User: An arginine sits on a helix of sorting nexin-3 from Nosema, among aromatic and aliphatic side chains, and a nanobody is modelled against that patch.
The target sequence is: MNILLETSISKTFCKNNKYTLYEIVCITNLPTKKNCFFKVHKRYSDFYVLHGKIKMHLKNLPPFPKKKYFKMDYSTITERMIMFDGYLRYLCHMVISNNITDECKALITSFLNIDSISLDK
The starting nanobody is: QVQLVESGGGLVQAGGSLRLSCAASGFTVSDSDLYWYRQAPGKEREWVAAIRPRGGNIRYADSVKGRFTISRDNAKNTVYLQMNSLKPEDTAVYYCNVLPLSRTPPSGWYWGQGTQVTVSA
How should I read what follows?

Model: Structures and outcomes alike are model predictions, plausible but never checked by measurement. That arginine is the target's Arg89. Numbering runs straight along each chain, with no antibody scheme. Each variant is compared with the template, the best design so far.

User: What does Gly108→Ala do? This nanobody CDR3 glycine grazes the target's Asn60 and Tyr90.

Model: It scores below the template and has no reliable pose. An added methyl may sit poorly in this loop.

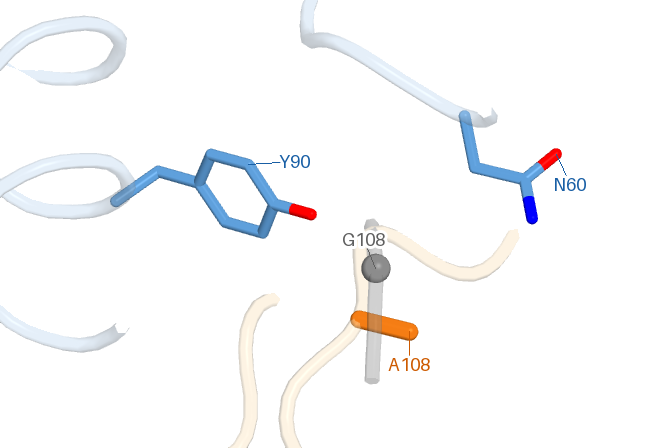
Gly108→Ala near Asn60 and Tyr90, with the old side chain gray, the new one orange and target residues blue. Here and below, any dashes link polar atoms that lie close in one sampled model; some don't hold up in repeat predictions, and the text doesn't count them.

User: And Tyr35→Asn + Arg52→Glu + Leu101→Tyr? Tyr35 in CDR1 brushes the target's Ile82 and Gly86, and Leu101 in CDR3 brushes Arg89 and His93. Arg52 in CDR2 forms a salt bridge with Asp85 and lies against Arg89, despite their like charges.

Model: That is a large predicted loss, without a settled pose. Glutamate could repel Asp85, but no single swap can be blamed.

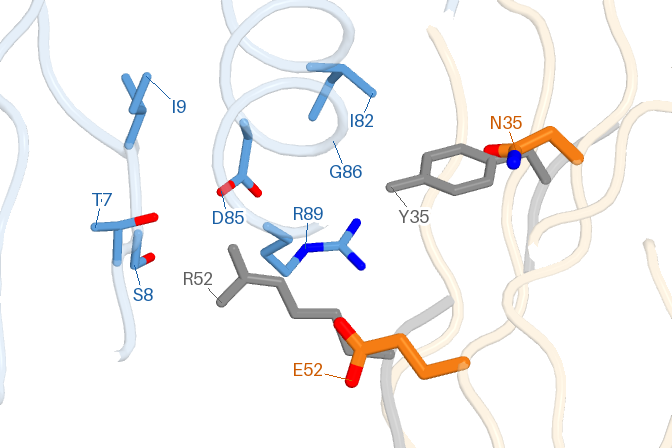
Arg52→Glu and Tyr35→Asn near Ile82, Asp85, Gly86 and Arg89.

User: What about Arg52→Pro alone, at that bridge to Asp85?

Model: It is expected to hurt, and the model cannot place the nanobody with confidence. Proline has no charge to offer Asp85 and may also strain CDR2.

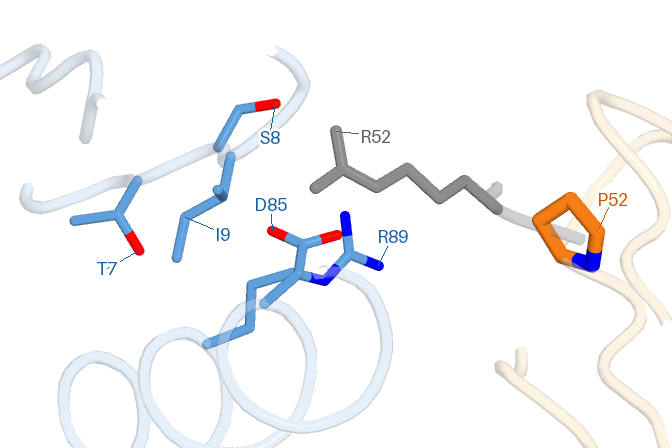
Arg52→Pro near Asp85 and Arg89.

User: How about Arg52→Leu, beside the same Asp85 and Arg89?

Model: It is predicted to be harmful, with an uncertain pose. Leucine removes the like-charge pairing with Arg89, so the bridge is probably worth more than that repulsion costs.

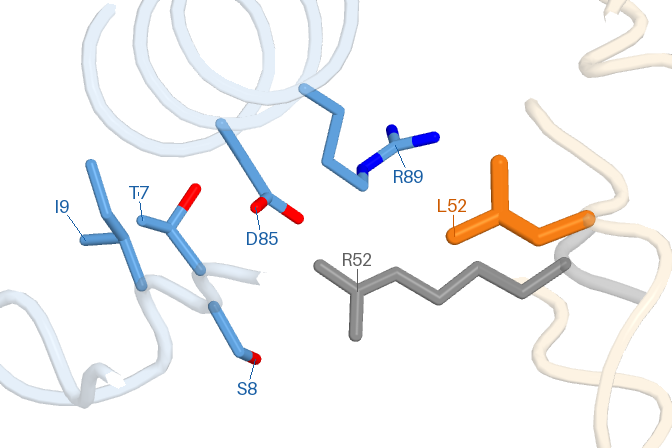
Arg52→Leu beside Asp85 and Arg89.

User: Take Asp33→Phe + Leu99→Val + Ser102→Ala. Asp33 in CDR1 makes a salt bridge with the target's Arg89. In CDR3, Leu99 rests on Arg89 and Tyr90, while Ser102 skims His93.

Model: This variant scores far below the template, and no dependable pose emerges. It removes a charge pair and shortens a packing side chain, and either could matter.

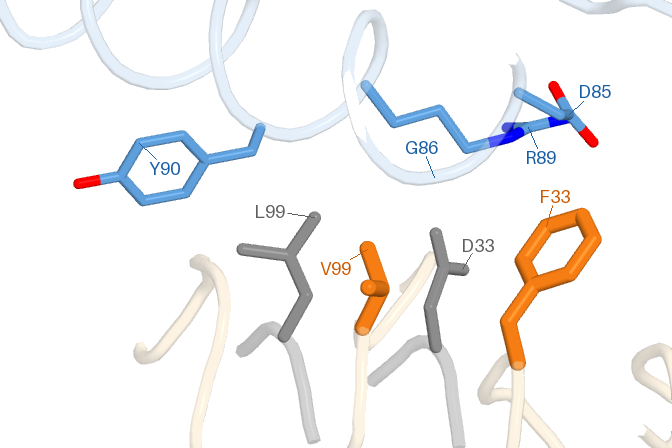
Asp33→Phe and Leu99→Val near Asp85, Gly86, Arg89 and Tyr90.

User: What if Arg89's partner changes alone, as Asp33→Asn?

Model: The predicted loss is large, and the placement is unresolved. Asparagine is nearly the same shape but neutral, which suggests that Arg89 needs the negative charge.

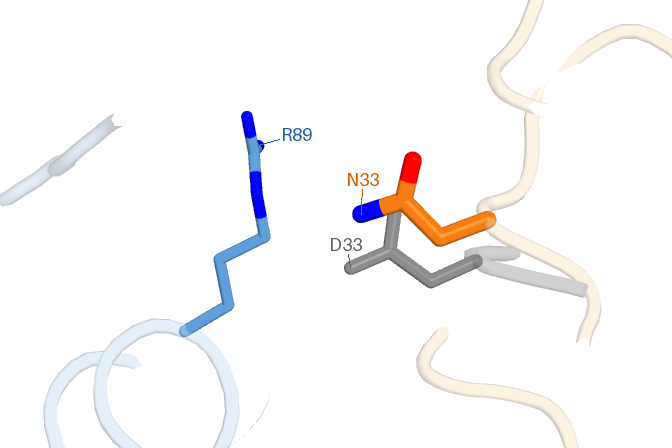
Asp33→Asn facing Arg89.

User: And Leu99→Tyr, where the leucine lies on Arg89 and Tyr90?

Model: That is expected to hurt badly, leaving no trustworthy pose. The ring may be too bulky for the space against the helix.

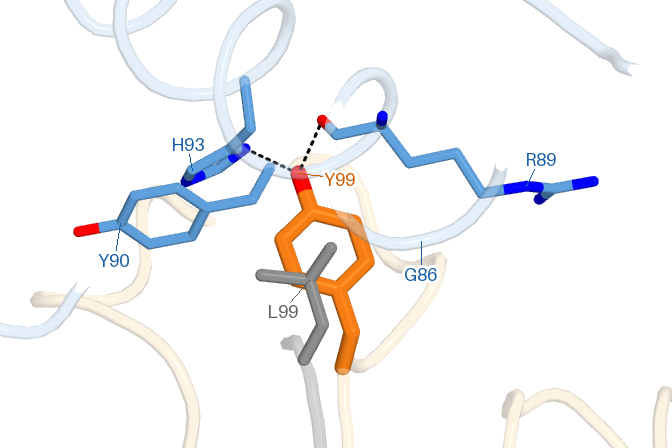
Leu99→Tyr near Gly86, Arg89, Tyr90 and His93.

User: How does Tyr35→Phe + Ser102→Gln + Arg103→Lys fare? All three old residues touch the target lightly: Tyr35 at Ile82 and Gly86, Ser102 at His93, and CDR3's Arg103 at Asn2, Ile3 and Ile96.

Model: It scores far below the template and has no clear pose. Such faint contacts don't explain so large a drop.

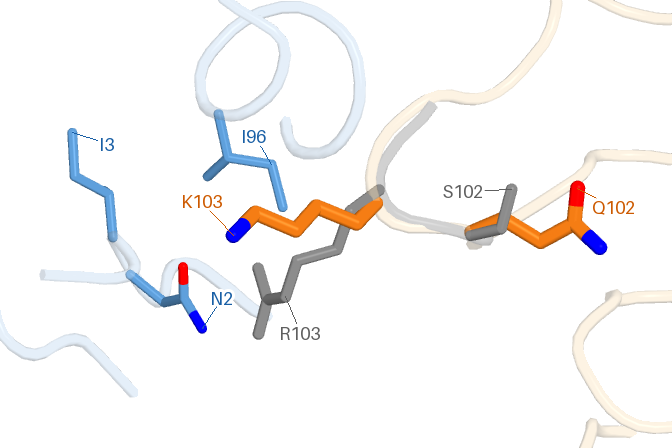
Arg103→Lys and Ser102→Gln, laid onto the template's pose, with Asn2, Ile3 and Ile96.

User: What of Asp33→Ile + Arg52→Tyr + Ser102→Pro? The old residues bridge to Arg89, bridge to Asp85 and graze His93, respectively.

Model: The set is predicted to be harmful, and its pose is doubtful. Losing both salt bridges is a plausible cause, though the proline may contribute.

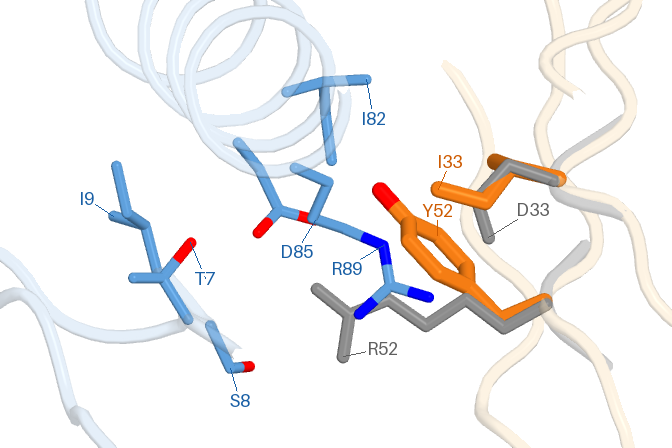
Arg52→Tyr and Asp33→Ile, laid onto the template's pose, near Ile82, Asp85 and Arg89.

User: And Leu99→Ile, again over Arg89 and Tyr90?

Model: It is a predicted loss, with no firm placement. Isoleucine is the same size but branches nearer the backbone, so shape seems to matter here as well as greasiness.

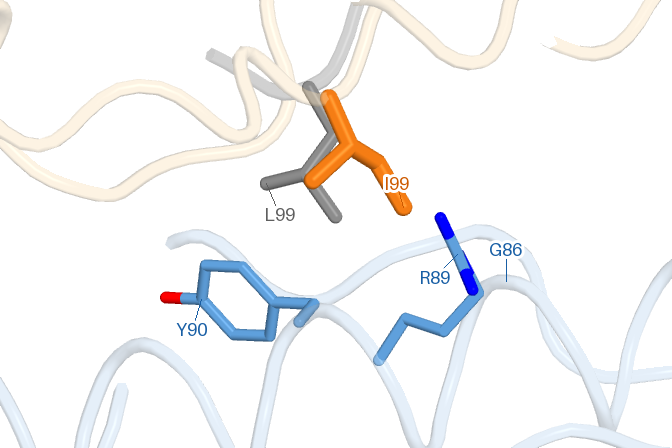
Leu99→Ile near Gly86, Arg89 and Tyr90.

User: What happens with Gly108→Leu, at the light contact with Asn60 and Tyr90?

Model: It is predicted to be very harmful, and the nanobody finds no convincing pose. A bulky side chain probably crowds this spot.

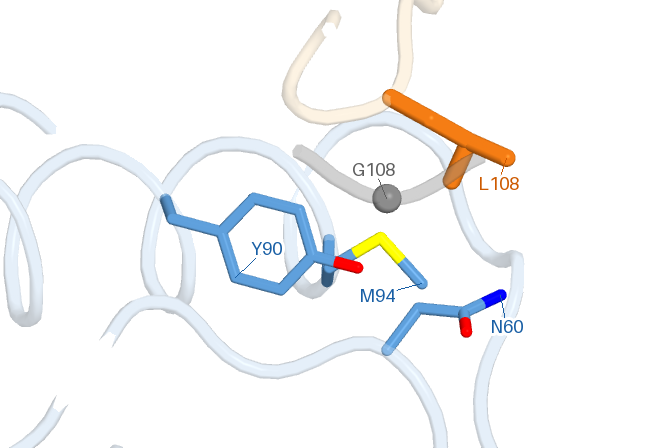
Gly108→Leu near Asn60, Tyr90 and Met94.

User: And Gly108→Lys, by those same two target residues?

Model: Lysine scores below the template, with the pose again uncertain. Its flexibility may make it less disruptive than leucine, but neither neighbour offers it an opposite charge.

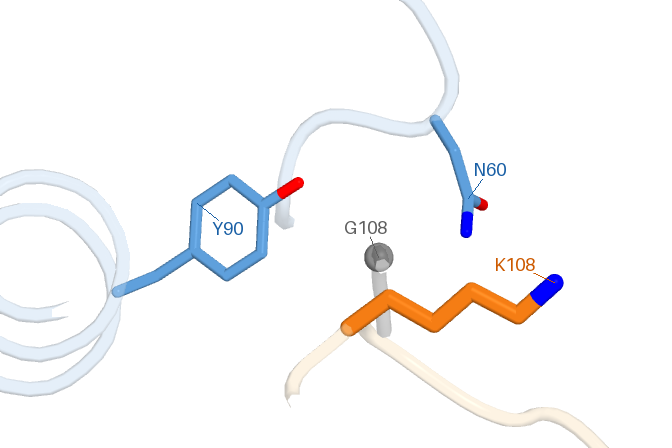
Gly108→Lys near Asn60 and Tyr90.

User: What about Pro100→Leu? This CDR3 proline only just reaches the target's His93.

Model: It is expected to help, and this variant becomes the template. Leu100 makes no lasting contact with the target, but the nanobody's Leu99 now presses on Gly86 and its Ser107 hydrogen-bonds to His93. Removing proline's backbone constraint probably lets the loop settle differently.

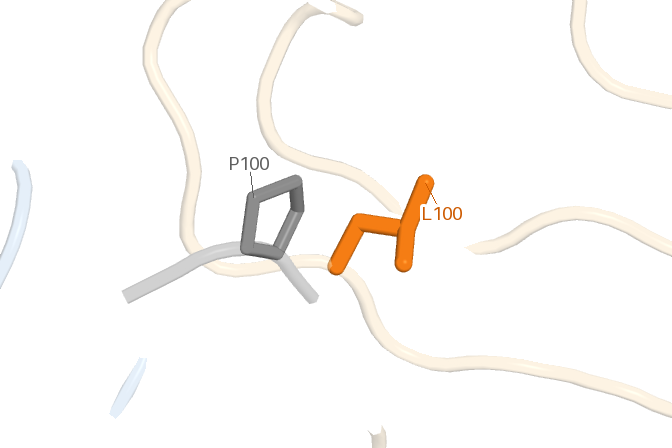
Pro100→Leu, with no target residue close enough to draw.

User: On that template, what does Arg52→Glu + Ser102→Phe + Arg103→Ile give? Arg52 still pairs with Asp85, Ser102 skims His93, and Arg103 has no consistent partner.

Model: It gives a large predicted loss and no reliable pose. Placing an acid opposite Asp85 is a likely cause, although the other swaps aren't separated from it.

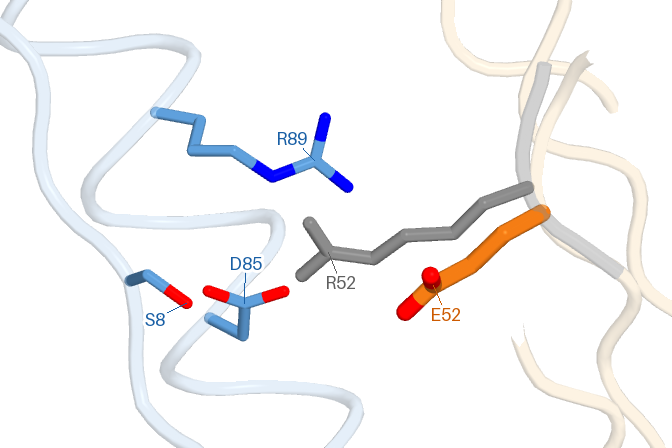
Arg52→Glu near Ser8, Asp85 and Arg89.

User: And Arg103→Lys + Ser107→Pro + Trp109→Asn, all in CDR3? Arg103 has no regular contact, Ser107 hydrogen-bonds to the target's His93, and Trp109 covers Pro62, Pro63 and Gly86.

Model: This scores far above the template, and all three swaps are carried forward. Pro107 sits against His93 and Met94, Asn109 keeps only the Pro62 contact, and Lys103 has no stable partner. Proline may stiffen the loop while adding nonpolar contact, and the smaller asparagine may give it room, but the credit belongs to the set.

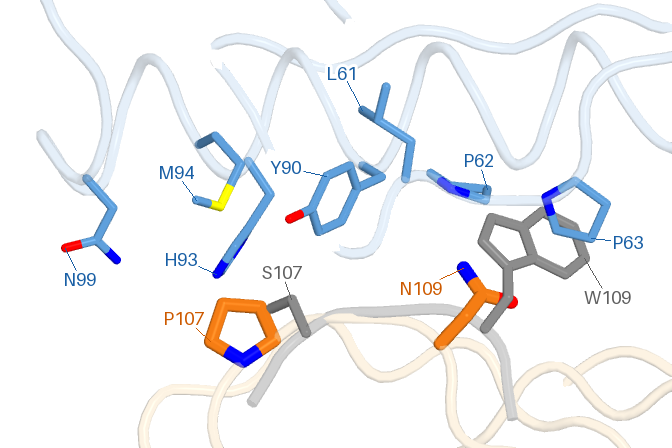
Trp109→Asn and Ser107→Pro near Pro62, Pro63, Tyr90, His93 and Met94.

User: What does Pro107→Lys do, where the proline meets His93 and Met94?

Model: It is expected to hurt considerably. Lys107 merely brushes His93, Ser97 and Asn99. The nanobody's Leu99 trades Tyr90 for Pro62, and its Leu101 and Ser102 gain backbone hydrogen bonds to His93. Those bonds apparently cannot make up for proline's snug fit and rigidity.

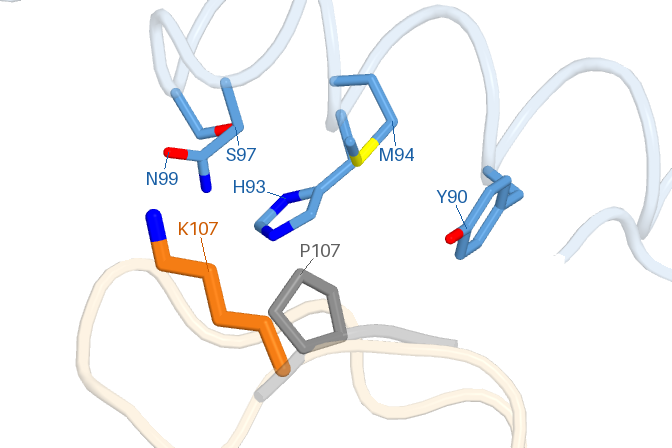
Pro107→Lys near Tyr90, His93, Met94, Ser97 and Asn99.

User: How about Asn109→Leu, with the asparagine resting on the target's Pro62?

Model: That scores far below the template, without a credible pose. Leucine is similar in size, but its side chain cannot hydrogen-bond, so this version of the loop may need a polar group there.

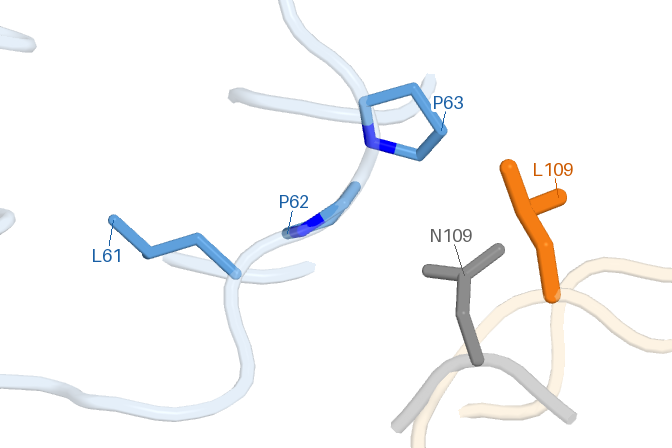
Asn109→Leu near Leu61, Pro62 and Pro63.

User: And Gly108→Ser, where the glycine now grazes only Tyr90?

Model: It is predicted to be helpful and joins the template. Ser108 touches Asn60 and Tyr90 only lightly. The nanobody's Pro106 gains contact with Asn99, and Pro107 gains a backbone hydrogen bond to Tyr90. Leu99 shifts from Tyr90 to Pro62, which Asn109 leaves. A small polar side chain may help seat the loop. Alanine, leucine and lysine appeared only in the original CDR3, so the surroundings could matter as much as the hydroxyl.

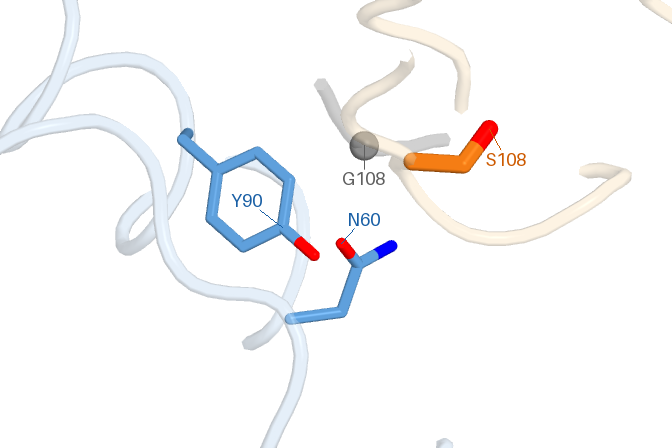
Gly108→Ser near Asn60 and Tyr90.

User: Which design is best overall?

Model: The one with Pro100→Leu + Arg103→Lys + Ser107→Pro + Gly108→Ser + Trp109→Asn. It scores far above the start, and its interface is predicted with confidence.
Its sequence is: QVQLVESGGGLVQAGGSLRLSCAASGFTVSDSDLYWYRQAPGKEREWVAAIRPRGGNIRYADSVKGRFTISRDNAKNTVYLQMNSLKPEDTAVYYCNVLLLSKTPPPSNYWGQGTQVTVSA

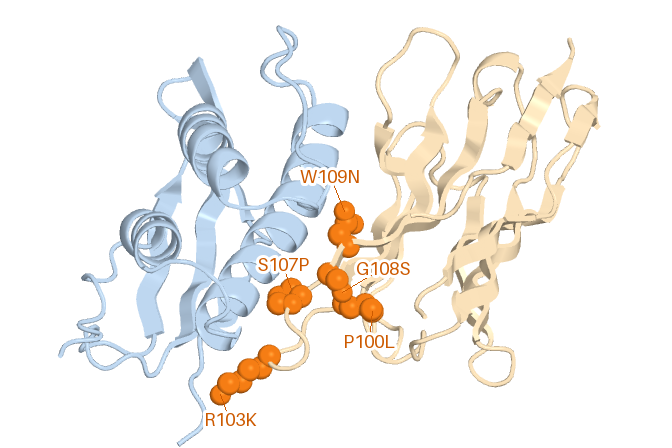
The final complex, with the target pale blue, the nanobody pale orange and the changed side chains as orange spheres.

User: What does this target want from a binder?

Model: The predictions favor two salt bridges: an acid at nanobody position 33 for the target's Arg89, and an arginine at 52 for Asp85. Every variant that removes either is a predicted loss.

In CDR3, they favor leucine at 99, lying on the target's Pro62 and Gly86, and proline at 107, against Tyr90, His93 and Met94. Leu101 adds packing on Arg89, Tyr90 and His93. Leucine is preferred to proline at 100, and small polar residues suit 108 and 109, with Asn109 hydrogen-bonding to the target's Asn60 and the backbone of Leu61.

Around that core, the nanobody's Tyr35, Trp47 and Arg59 cover Ile82, while Tyr37 and Trp111 cover Pro63, though none is varied alone. The predictions argue against neutralizing or reversing the bridging charges, and against isoleucine or tyrosine at 99, lysine at 107, long side chains at 108 and leucine at 109.